# Designing a minibinder for the toxin TscT

How can a small protein cover greasy side chains while also satisfying the charges beside them? That is the problem posed by TscT, a type II toxin-antitoxin system toxin from Bacillales. Its helical site mixes tryptophan, tyrosine and leucines with glutamines and acidic residues, whose polar groups generally need new partners when they lose water.

Target sequence: MNFEQRNILCDLEVIKDKLDDLFTTHVWHGDDVFKKHRLETREEHILYSASYLENRIQHEQHAELLRVYIEELDKLLTKFREEDKKETLSAPTKVTDNEDLKNINLLKG

Starting binder, a helical protein of 77 residues: MAARYRELRANRGNLTRAEKVMFIALQYVDQGEKYRAQGNRPKARHFYRQAIELLRIIGDDEHARELEREVEALRAA

Folding the sequences together gives this model.
């Protein structure tokens, strides 16, 4: 695995942490807004209605960030595959399956 | 902002409601900074405005004004 591919893996770890954090914020929001299975009291209905705009904004923002992080994940995977092709095409060493780390070790020995 | 994000993340079990909303606001700031570094000013401004919206919801006008200055700087430059 070359230096660029290792950098892409680091970026993939960052995006995974971002997805974990987004999921955490999504759960927090749900726990704050949906404390029980249904609204029962008049006070509960009033509080829910008064918070509608704020909850809609957070809902929309969670969905947007999820889409953005999935798109970043896709771009990173695409870059990884392209970098793998470059290394295969640029390398003077050719293996039957294109990626065999044991062949690299045998070259050292 | 990265340091504040790490602090909030480390204390996830003990955040106030305002701090929980700040946590996602800072995720939007991070996306804005990423697009800014790429030179994509329209997207950088968009993500900063999303964070500003959240900061207004929790009444954090000071951080909202700081981000508004960043948005203004991106528009002017």
């Amino acid at each position: 695995m070359n230096f660029e591919q290792r950098n892409i893996l680091c970026d993939l770890e960052v995006i995974k942490d971002k997805l974990d954090d987004l999921f955490t914020t999504h759960v927090w929001h749900g726990d704050d807004v949906f404390k029980k299975h249904r609204l029962e009291t008049r006070e509960e209905h009033i509080l829910y209605s008064a918070s509608y705009l704020e909850n809609r904004i957070q809902h929309e923002q969670h969905a947007e960030l999820l889409r953005v992080y999935i798109e970043e994940l896709d771009k990173l995977l695409t870059k990884f595959r392209e970098e793998d092709k470059k290394e295969t095409l640029s390398a003077p060493t050719k293996v039957t399956d294109n990626e065999d780390l044991k062949n690299i070790n045998l070259l050292k020995g | 902002m990265a340091a504040r994000y790490r602090e909030l993340r480390a204390n996830r079990g003990n955040l106030t409601r305002a701090e929980k909303v700040m946590f996602i606001a800072l995720q939007y700031v991070d996306q804005g900074e990423k697009y800014r570094a790429q030179g994509n000013r329209p997207k950088a401004r968009h993500f900063y405005r999303q964070a500003i919206e959240l900061l207004r919801i929790i009444g954090d006008d000071e951080h909202a004004r700081e981000l508004e200055r960043e948005v203004e700087a991106l528009r002017a430059a």

All structures and binding effects here are predicted by computation, and none is measured in a laboratory. Each design is made from the running best, initially the starting binder, and compared with it.

## 1. Position 57

What does p.Ile57Tyr do in the binder's third helix?

Result: The design ranks about the same, so the substitution is not kept. The binder's isoleucine rests against target Glu54 and Ile57, whereas tyrosine retains only Glu54. Contacts also shift elsewhere, with no net benefit from the larger ring.

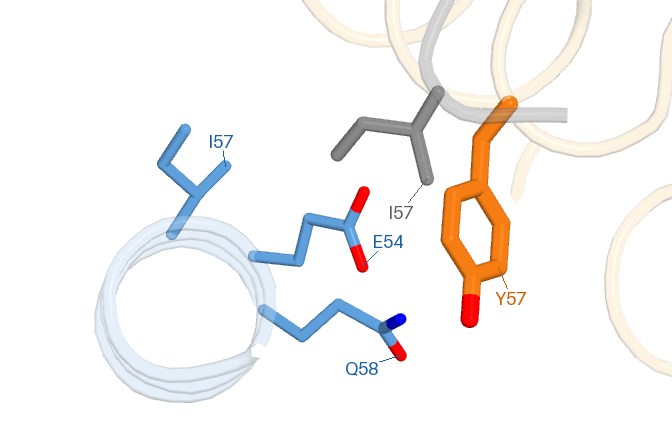
Binder p.Ile57Tyr, with the old side chain in gray, the new one in orange, and target Glu54, Ile57 and Gln58 in blue. In every panel, a dashed line is a polar contact in that particular model; the discussion ignores those that don't recur across predictions.

## 2. Position 53

What follows when p.Glu53Gln turns an acid in helix 3 into an amide?

Result: It is predicted to strengthen binding and becomes the running best. Glutamine preserves the contact with target Ile57 and adds a hydrogen bond to target Gln61. An amide can donate as well as accept hydrogen bonds, and removing a negative charge may also suit this acidic surface.

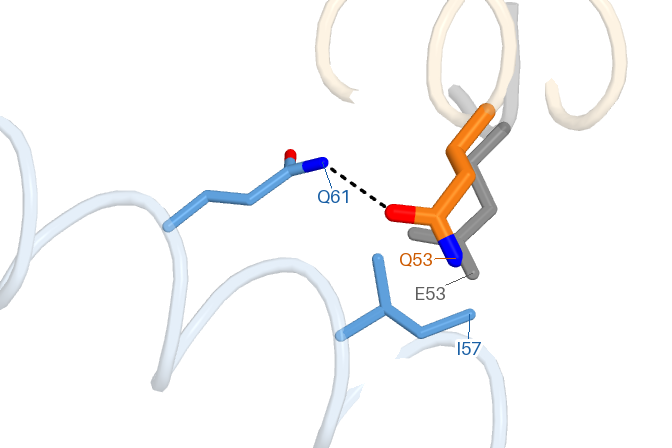
Binder p.Glu53Gln beside target Ile57 and Gln61.

## 3. Position 4

Does p.Arg4Lys, exchanging basic residues in helix 1, matter?

Result: The ranking is essentially unchanged, and arginine stays. Neither side chain makes lasting contact with the target, and the charge is conserved.

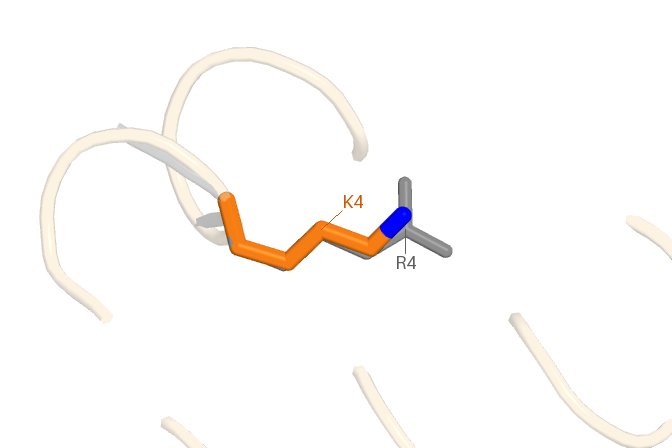
Binder p.Arg4Lys, with no target residue near enough to draw.

## 4. Position 34

What happens when p.Lys34Ala shortens a side chain in helix 2?

Result: The design comes out level and is not carried forward. Lysine forms a salt bridge with target Glu72, while alanine has no persistent partner. That bridge seems to add little, perhaps because water competes well for both charges.

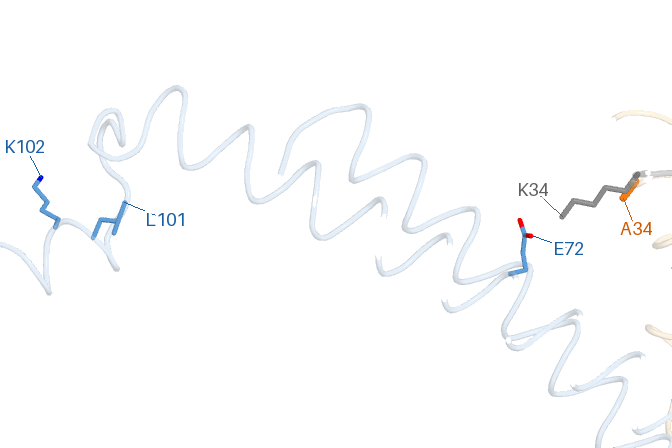
Binder p.Lys34Ala with target Glu72, Leu101 and Lys102.

## 5. Position 46

How does p.His46Phe, a change of ring in helix 3, fare?

Result: It underperforms in silico, so histidine remains. Histidine lies against target Glu64 and hydrogen-bonds to it, but phenylalanine only grazes it. Binder Tyr28 also loses its bond to that glutamate, and binder Leu54 its contact with target Gln58. A nonpolar ring is probably a poorer neighbor for the carboxylate.

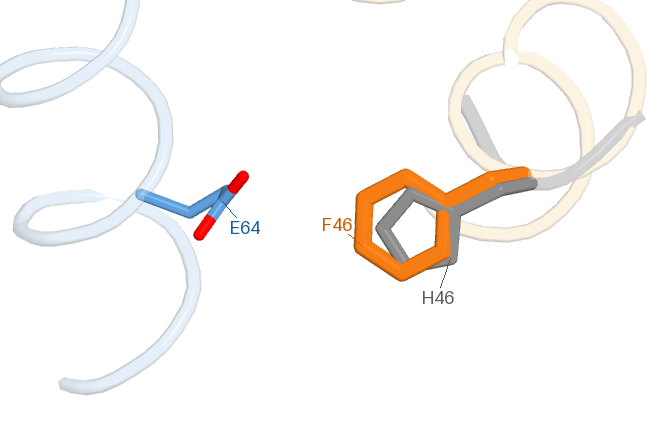
Binder p.His46Phe beside target Glu64.

## 6. Position 28

What is the effect of removing a hydroxyl in helix 2 with p.Tyr28Phe?

Result: Predicted binding is about the same, and the running best stands. The ring still sits against target Gln61 and Leu65, but loses its contact with target Glu64 and the hydrogen bonds to that residue and the Gln61 backbone. Those bonds appear dispensable here.

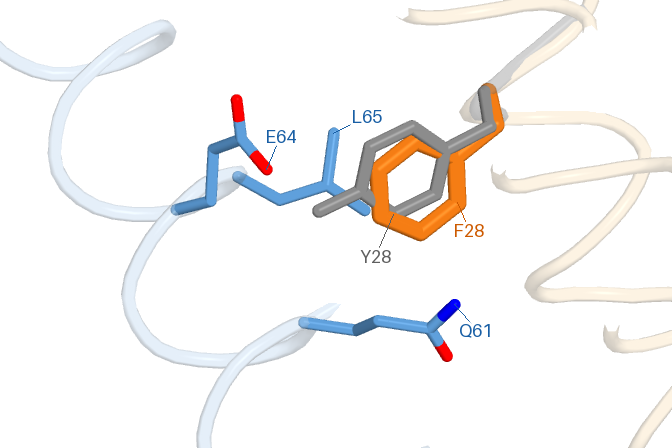
Binder p.Tyr28Phe with target Gln61, Glu64 and Leu65.

## 7. Position 3

What does the added bulk of p.Ala3Ile do in helix 1?

Result: The two designs rank alike, and alanine is retained. Neither residue engages the target consistently. Binder Leu54 loses touch with target Gln58, at no evident cost.

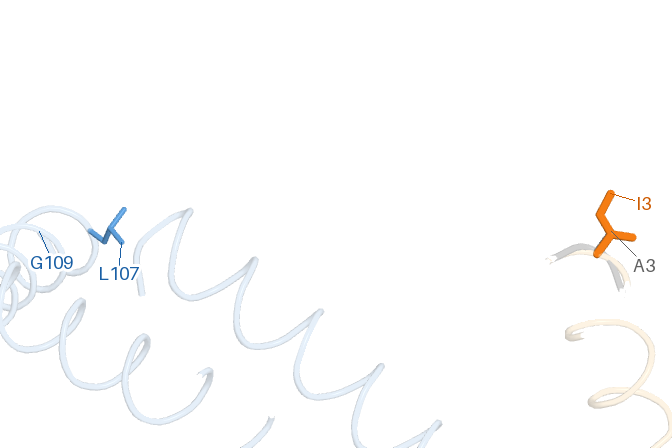
Binder p.Ala3Ile with target Leu107 and Gly109.

## 8. Position 30

How does an aromatic ring compare with an acid in helix 2, as in p.Asp30Phe?

Result: Little change in affinity is expected, so aspartate stays. Its salt bridge to target Lys18 disappears, and phenylalanine finds no stable contact instead. This ion pair also seems to contribute little on its own.

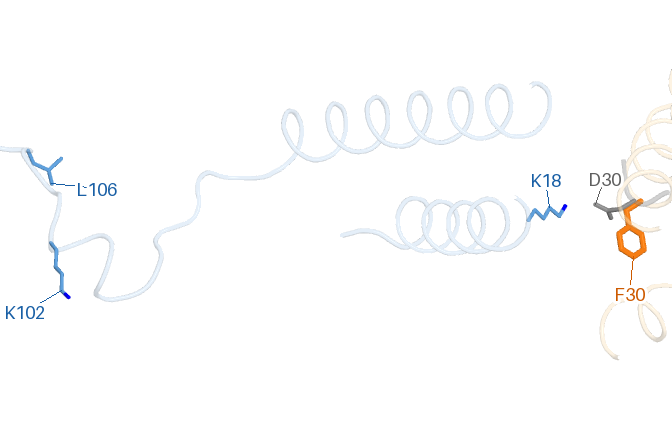
Binder p.Asp30Phe with target Lys18, Lys102 and Leu106.

## 9. Positions 5 and 54

What comes of p.Tyr5Gln + p.Leu54Lys, in helices 1 and 3?

Result: The pair roughly ties with the running best and is set aside. Binder Tyr5 hydrogen-bonds to target Asp21, which glutamine scarcely reaches. Binder Leu54 nestles against target Gln58 and Gln61, and lysine hydrogen-bonds to both instead. Other contacts come and go, so gains may offset losses, but the individual effects cannot be separated.

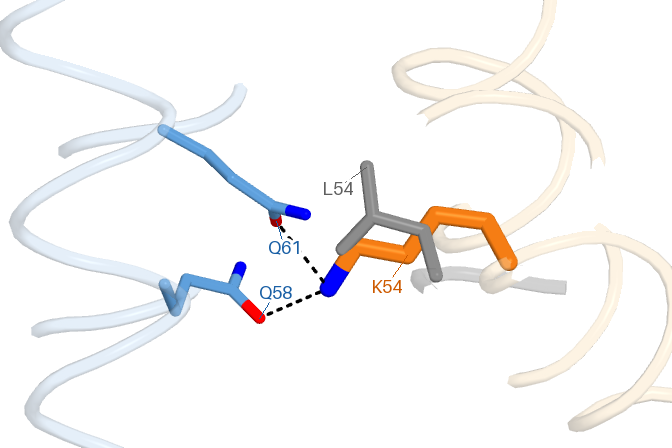
Binder p.Leu54Lys beside target Gln58 and Gln61.

## 10. Position 28

What happens when p.Tyr28His puts a smaller polar ring in helix 2?

Result: The design comes out ahead in the prediction and is the new running best. Histidine stays against target Gln61, giving up tyrosine's hydrogen bonds and its contacts with target Glu64 and Leu65. Binder Gln31 now meets Leu65 while binder Ile24 leaves it, binder Gln27 reaches target Asp21, and binder Gln50 switches a hydrogen bond from Gln61 to Glu64. The benefit may lie in this rearrangement, since histidine's own contacts do not explain it.

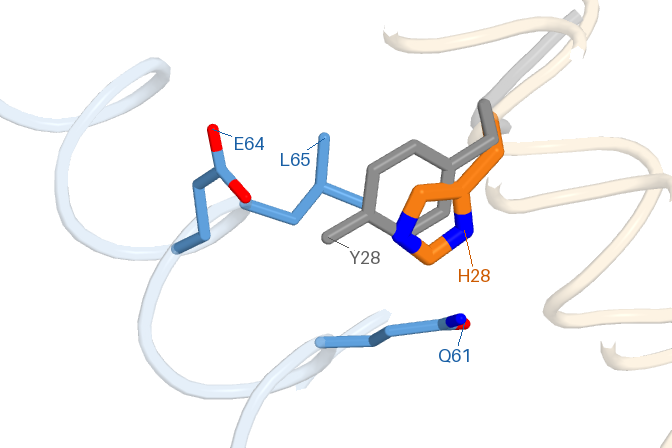
Binder p.Tyr28His with target Gln61, Glu64 and Leu65.

## 11. Position 24

How does the site respond to the smaller, more polar side chain of p.Ile24Thr in helix 2?

Result: The substitution is expected to enhance affinity and is carried forward. Isoleucine presses against target Thr25 and His62, which threonine only brushes. Binder Gln27 trades its packing against target Asp21 for a hydrogen bond to that residue's backbone. Threonine may suit these polar neighbors better, though the contacts leave the reason uncertain.

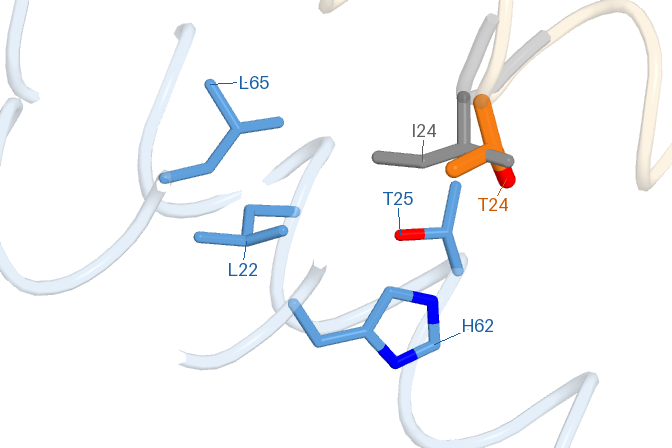
Binder p.Ile24Thr among target Leu22, Thr25, His62 and Leu65.

## 12. Position 28

With binder Thr24 in place, what does p.His28Tyr do?

Result: It ranks worse, and histidine stays. In this background histidine hydrogen-bonds to target Gln61, and both rings contact target Gln61 and Leu65. Tyrosine bonds to the Gln61 backbone and target Glu64, but binder Gln31 and Phe47 lose contact with Leu65. The larger ring may cost its neighbors more than the added contacts return.

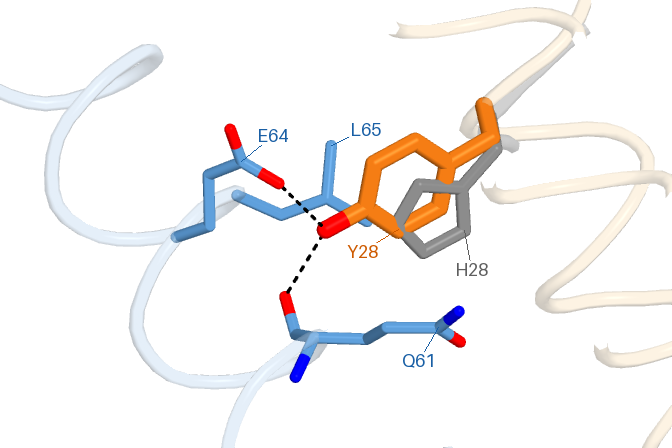
Binder p.His28Tyr with target Gln61, Glu64 and Leu65.

## 13. Positions 5 and 23

How does p.Tyr5Asn + p.Phe23Tyr, in helices 1 and 2, compare?

Result: The pair is predicted to weaken binding and is dropped. Asparagine loses binder Tyr5's hydrogen bond to target Asp21, and binder Arg9 no longer lies against that aspartate. Binder Tyr23 gains a bond to it while keeping phenylalanine's contacts with target Asp21, Thr25 and Trp28. The new bond may not repay the losses, but either substitution could be responsible.

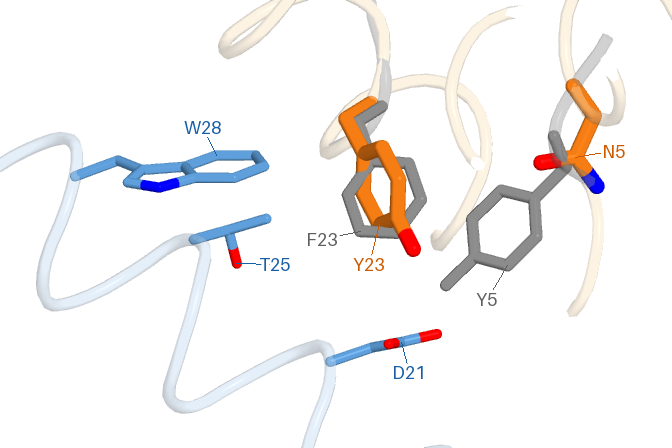
Binder p.Tyr5Asn + p.Phe23Tyr with target Asp21, Thr25 and Trp28.

## 14. Positions 27 and 28

What follows from the adjacent helix 2 substitutions p.Gln27Met + p.His28Tyr?

Result: This design outperforms the running best in silico and replaces it. Where glutamine bonds to the backbone of target Asp21, methionine fits against target Asp21, Leu22, Leu65 and Tyr69. Tyrosine again bonds to target Glu64 and the Gln61 backbone, and binder Thr24 gains a hydrogen bond to target Thr25.

Design 12 makes the same tyrosine substitution in the same parent and falls behind, so the comparison points to methionine. Its flexible, nonpolar chain probably suits this largely hydrophobic patch better than an amide does.

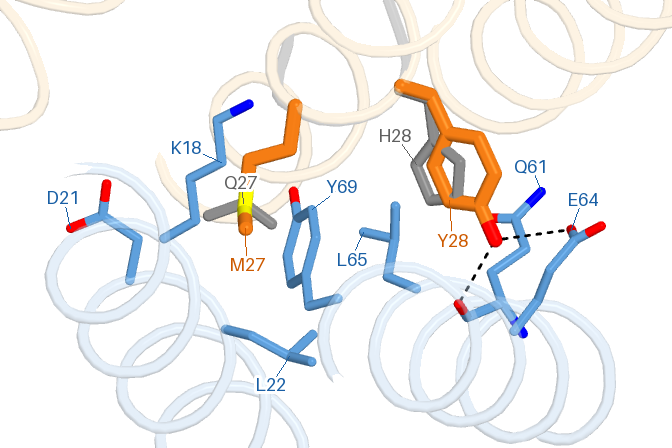
Binder p.Gln27Met + p.His28Tyr among target Asp21, Leu22, Gln61, Glu64, Leu65 and Tyr69.

## 15. Position 54

What does p.Leu54Phe do in helix 3?

Result: The design comes out far behind in the prediction, and leucine is kept. Leucine contacts target Gln58 and Gln61, but phenylalanine holds only Gln58. Binder Met27 loses target Leu65, and the hydrogen bonds from binder Thr24 to target Thr25 and from binder Tyr28 to target Glu64 vanish. Since flexible lysine is tolerated within the pair in design 9, the rigid, wide ring may be disturbing how the helices sit.

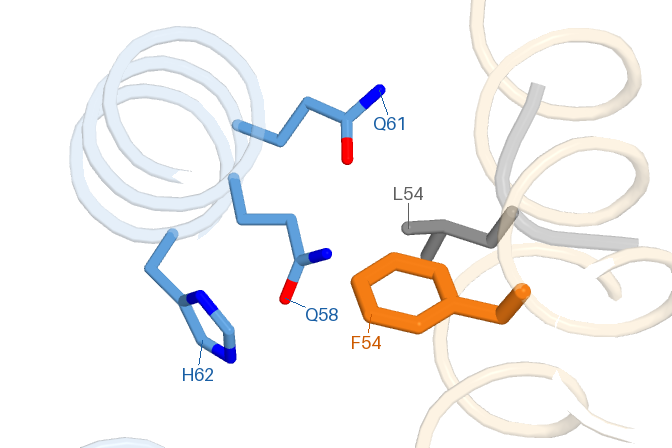
Binder p.Leu54Phe with target Gln58, Gln61 and His62.

## 16. Positions 20 and 23

What is the effect of p.Lys20Arg + p.Phe23Leu in helix 2?

Result: Together they are expected to reduce affinity, and neither is adopted. Both positions still contact target Trp28, but leucine lacks phenylalanine's contact with target Asp21. Binder Arg12 newly meets target Thr24. Losing the broad aromatic face may matter, although an effect of the arginine substitution cannot be excluded.

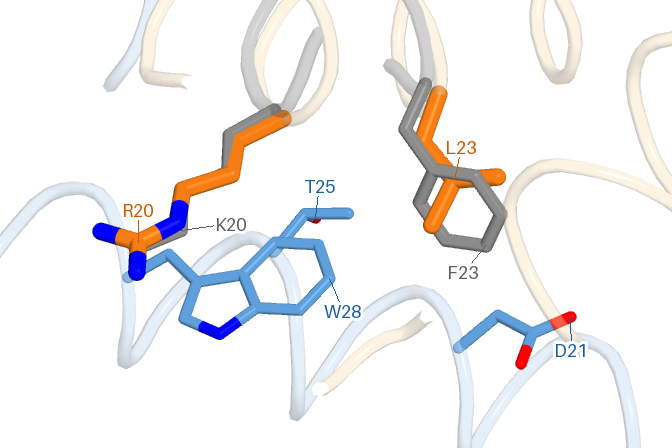
Binder p.Lys20Arg + p.Phe23Leu with target Asp21, Thr25 and Trp28.

## What TscT wants from a binder

The overall best is design 14, which ranks far better than the start. It carries p.Ile24Thr + p.Gln27Met + p.Glu53Gln, with position 28 back at tyrosine, and its interface is predicted with confidence.

Final sequence: MAARYRELRANRGNLTRAEKVMFTALMYVDQGEKYRAQGNRPKARHFYRQAIQLLRIIGDDEHARELEREVEALRAA

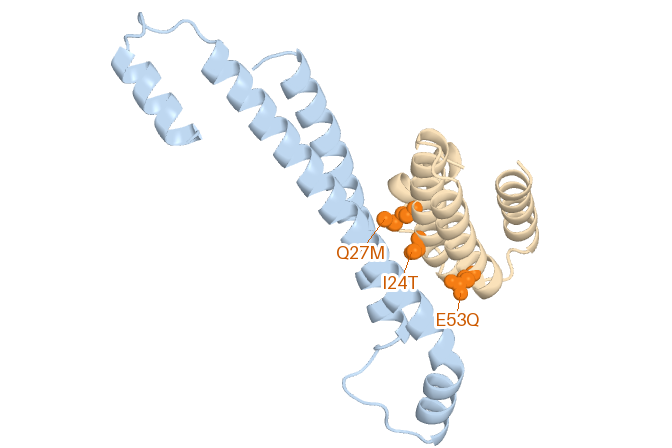
The final complex, with the target in pale blue, the binder in pale orange, and side chains that differ from the start as orange spheres.

On binder helix 2, the predictions favor a flexible hydrophobe, Met27, against target Leu22, Leu65 and Tyr69, and a small polar residue, Thr24, beside target Thr25. Binder position 28 holds a ring against target Gln61. Histidine ranks above tyrosine there alongside Gln27, but is untested with Met27. On helix 3, polar partners are favored: binder His46 for target Glu64, and neutral binder Gln53 for target Gln61.

The modelled interface also gathers binder Arg12, Leu15, Lys20 and Phe23 around target Trp28, with binder Tyr5 and Arg9 engaging target Asp21. Results favor leaving this region intact, though only paired substitutions probe it. Binder positions 3, 4 and 57 tolerate the changes tried, and the salt bridges from positions 30 and 34 each appear expendable.

The predictions argue against a nonpolar ring at binder position 46 and, most strongly, against a bulky aromatic in place of Leu54. Overall, they favor side chains whose size and polarity fit their surroundings over simply adding hydrogen bonds.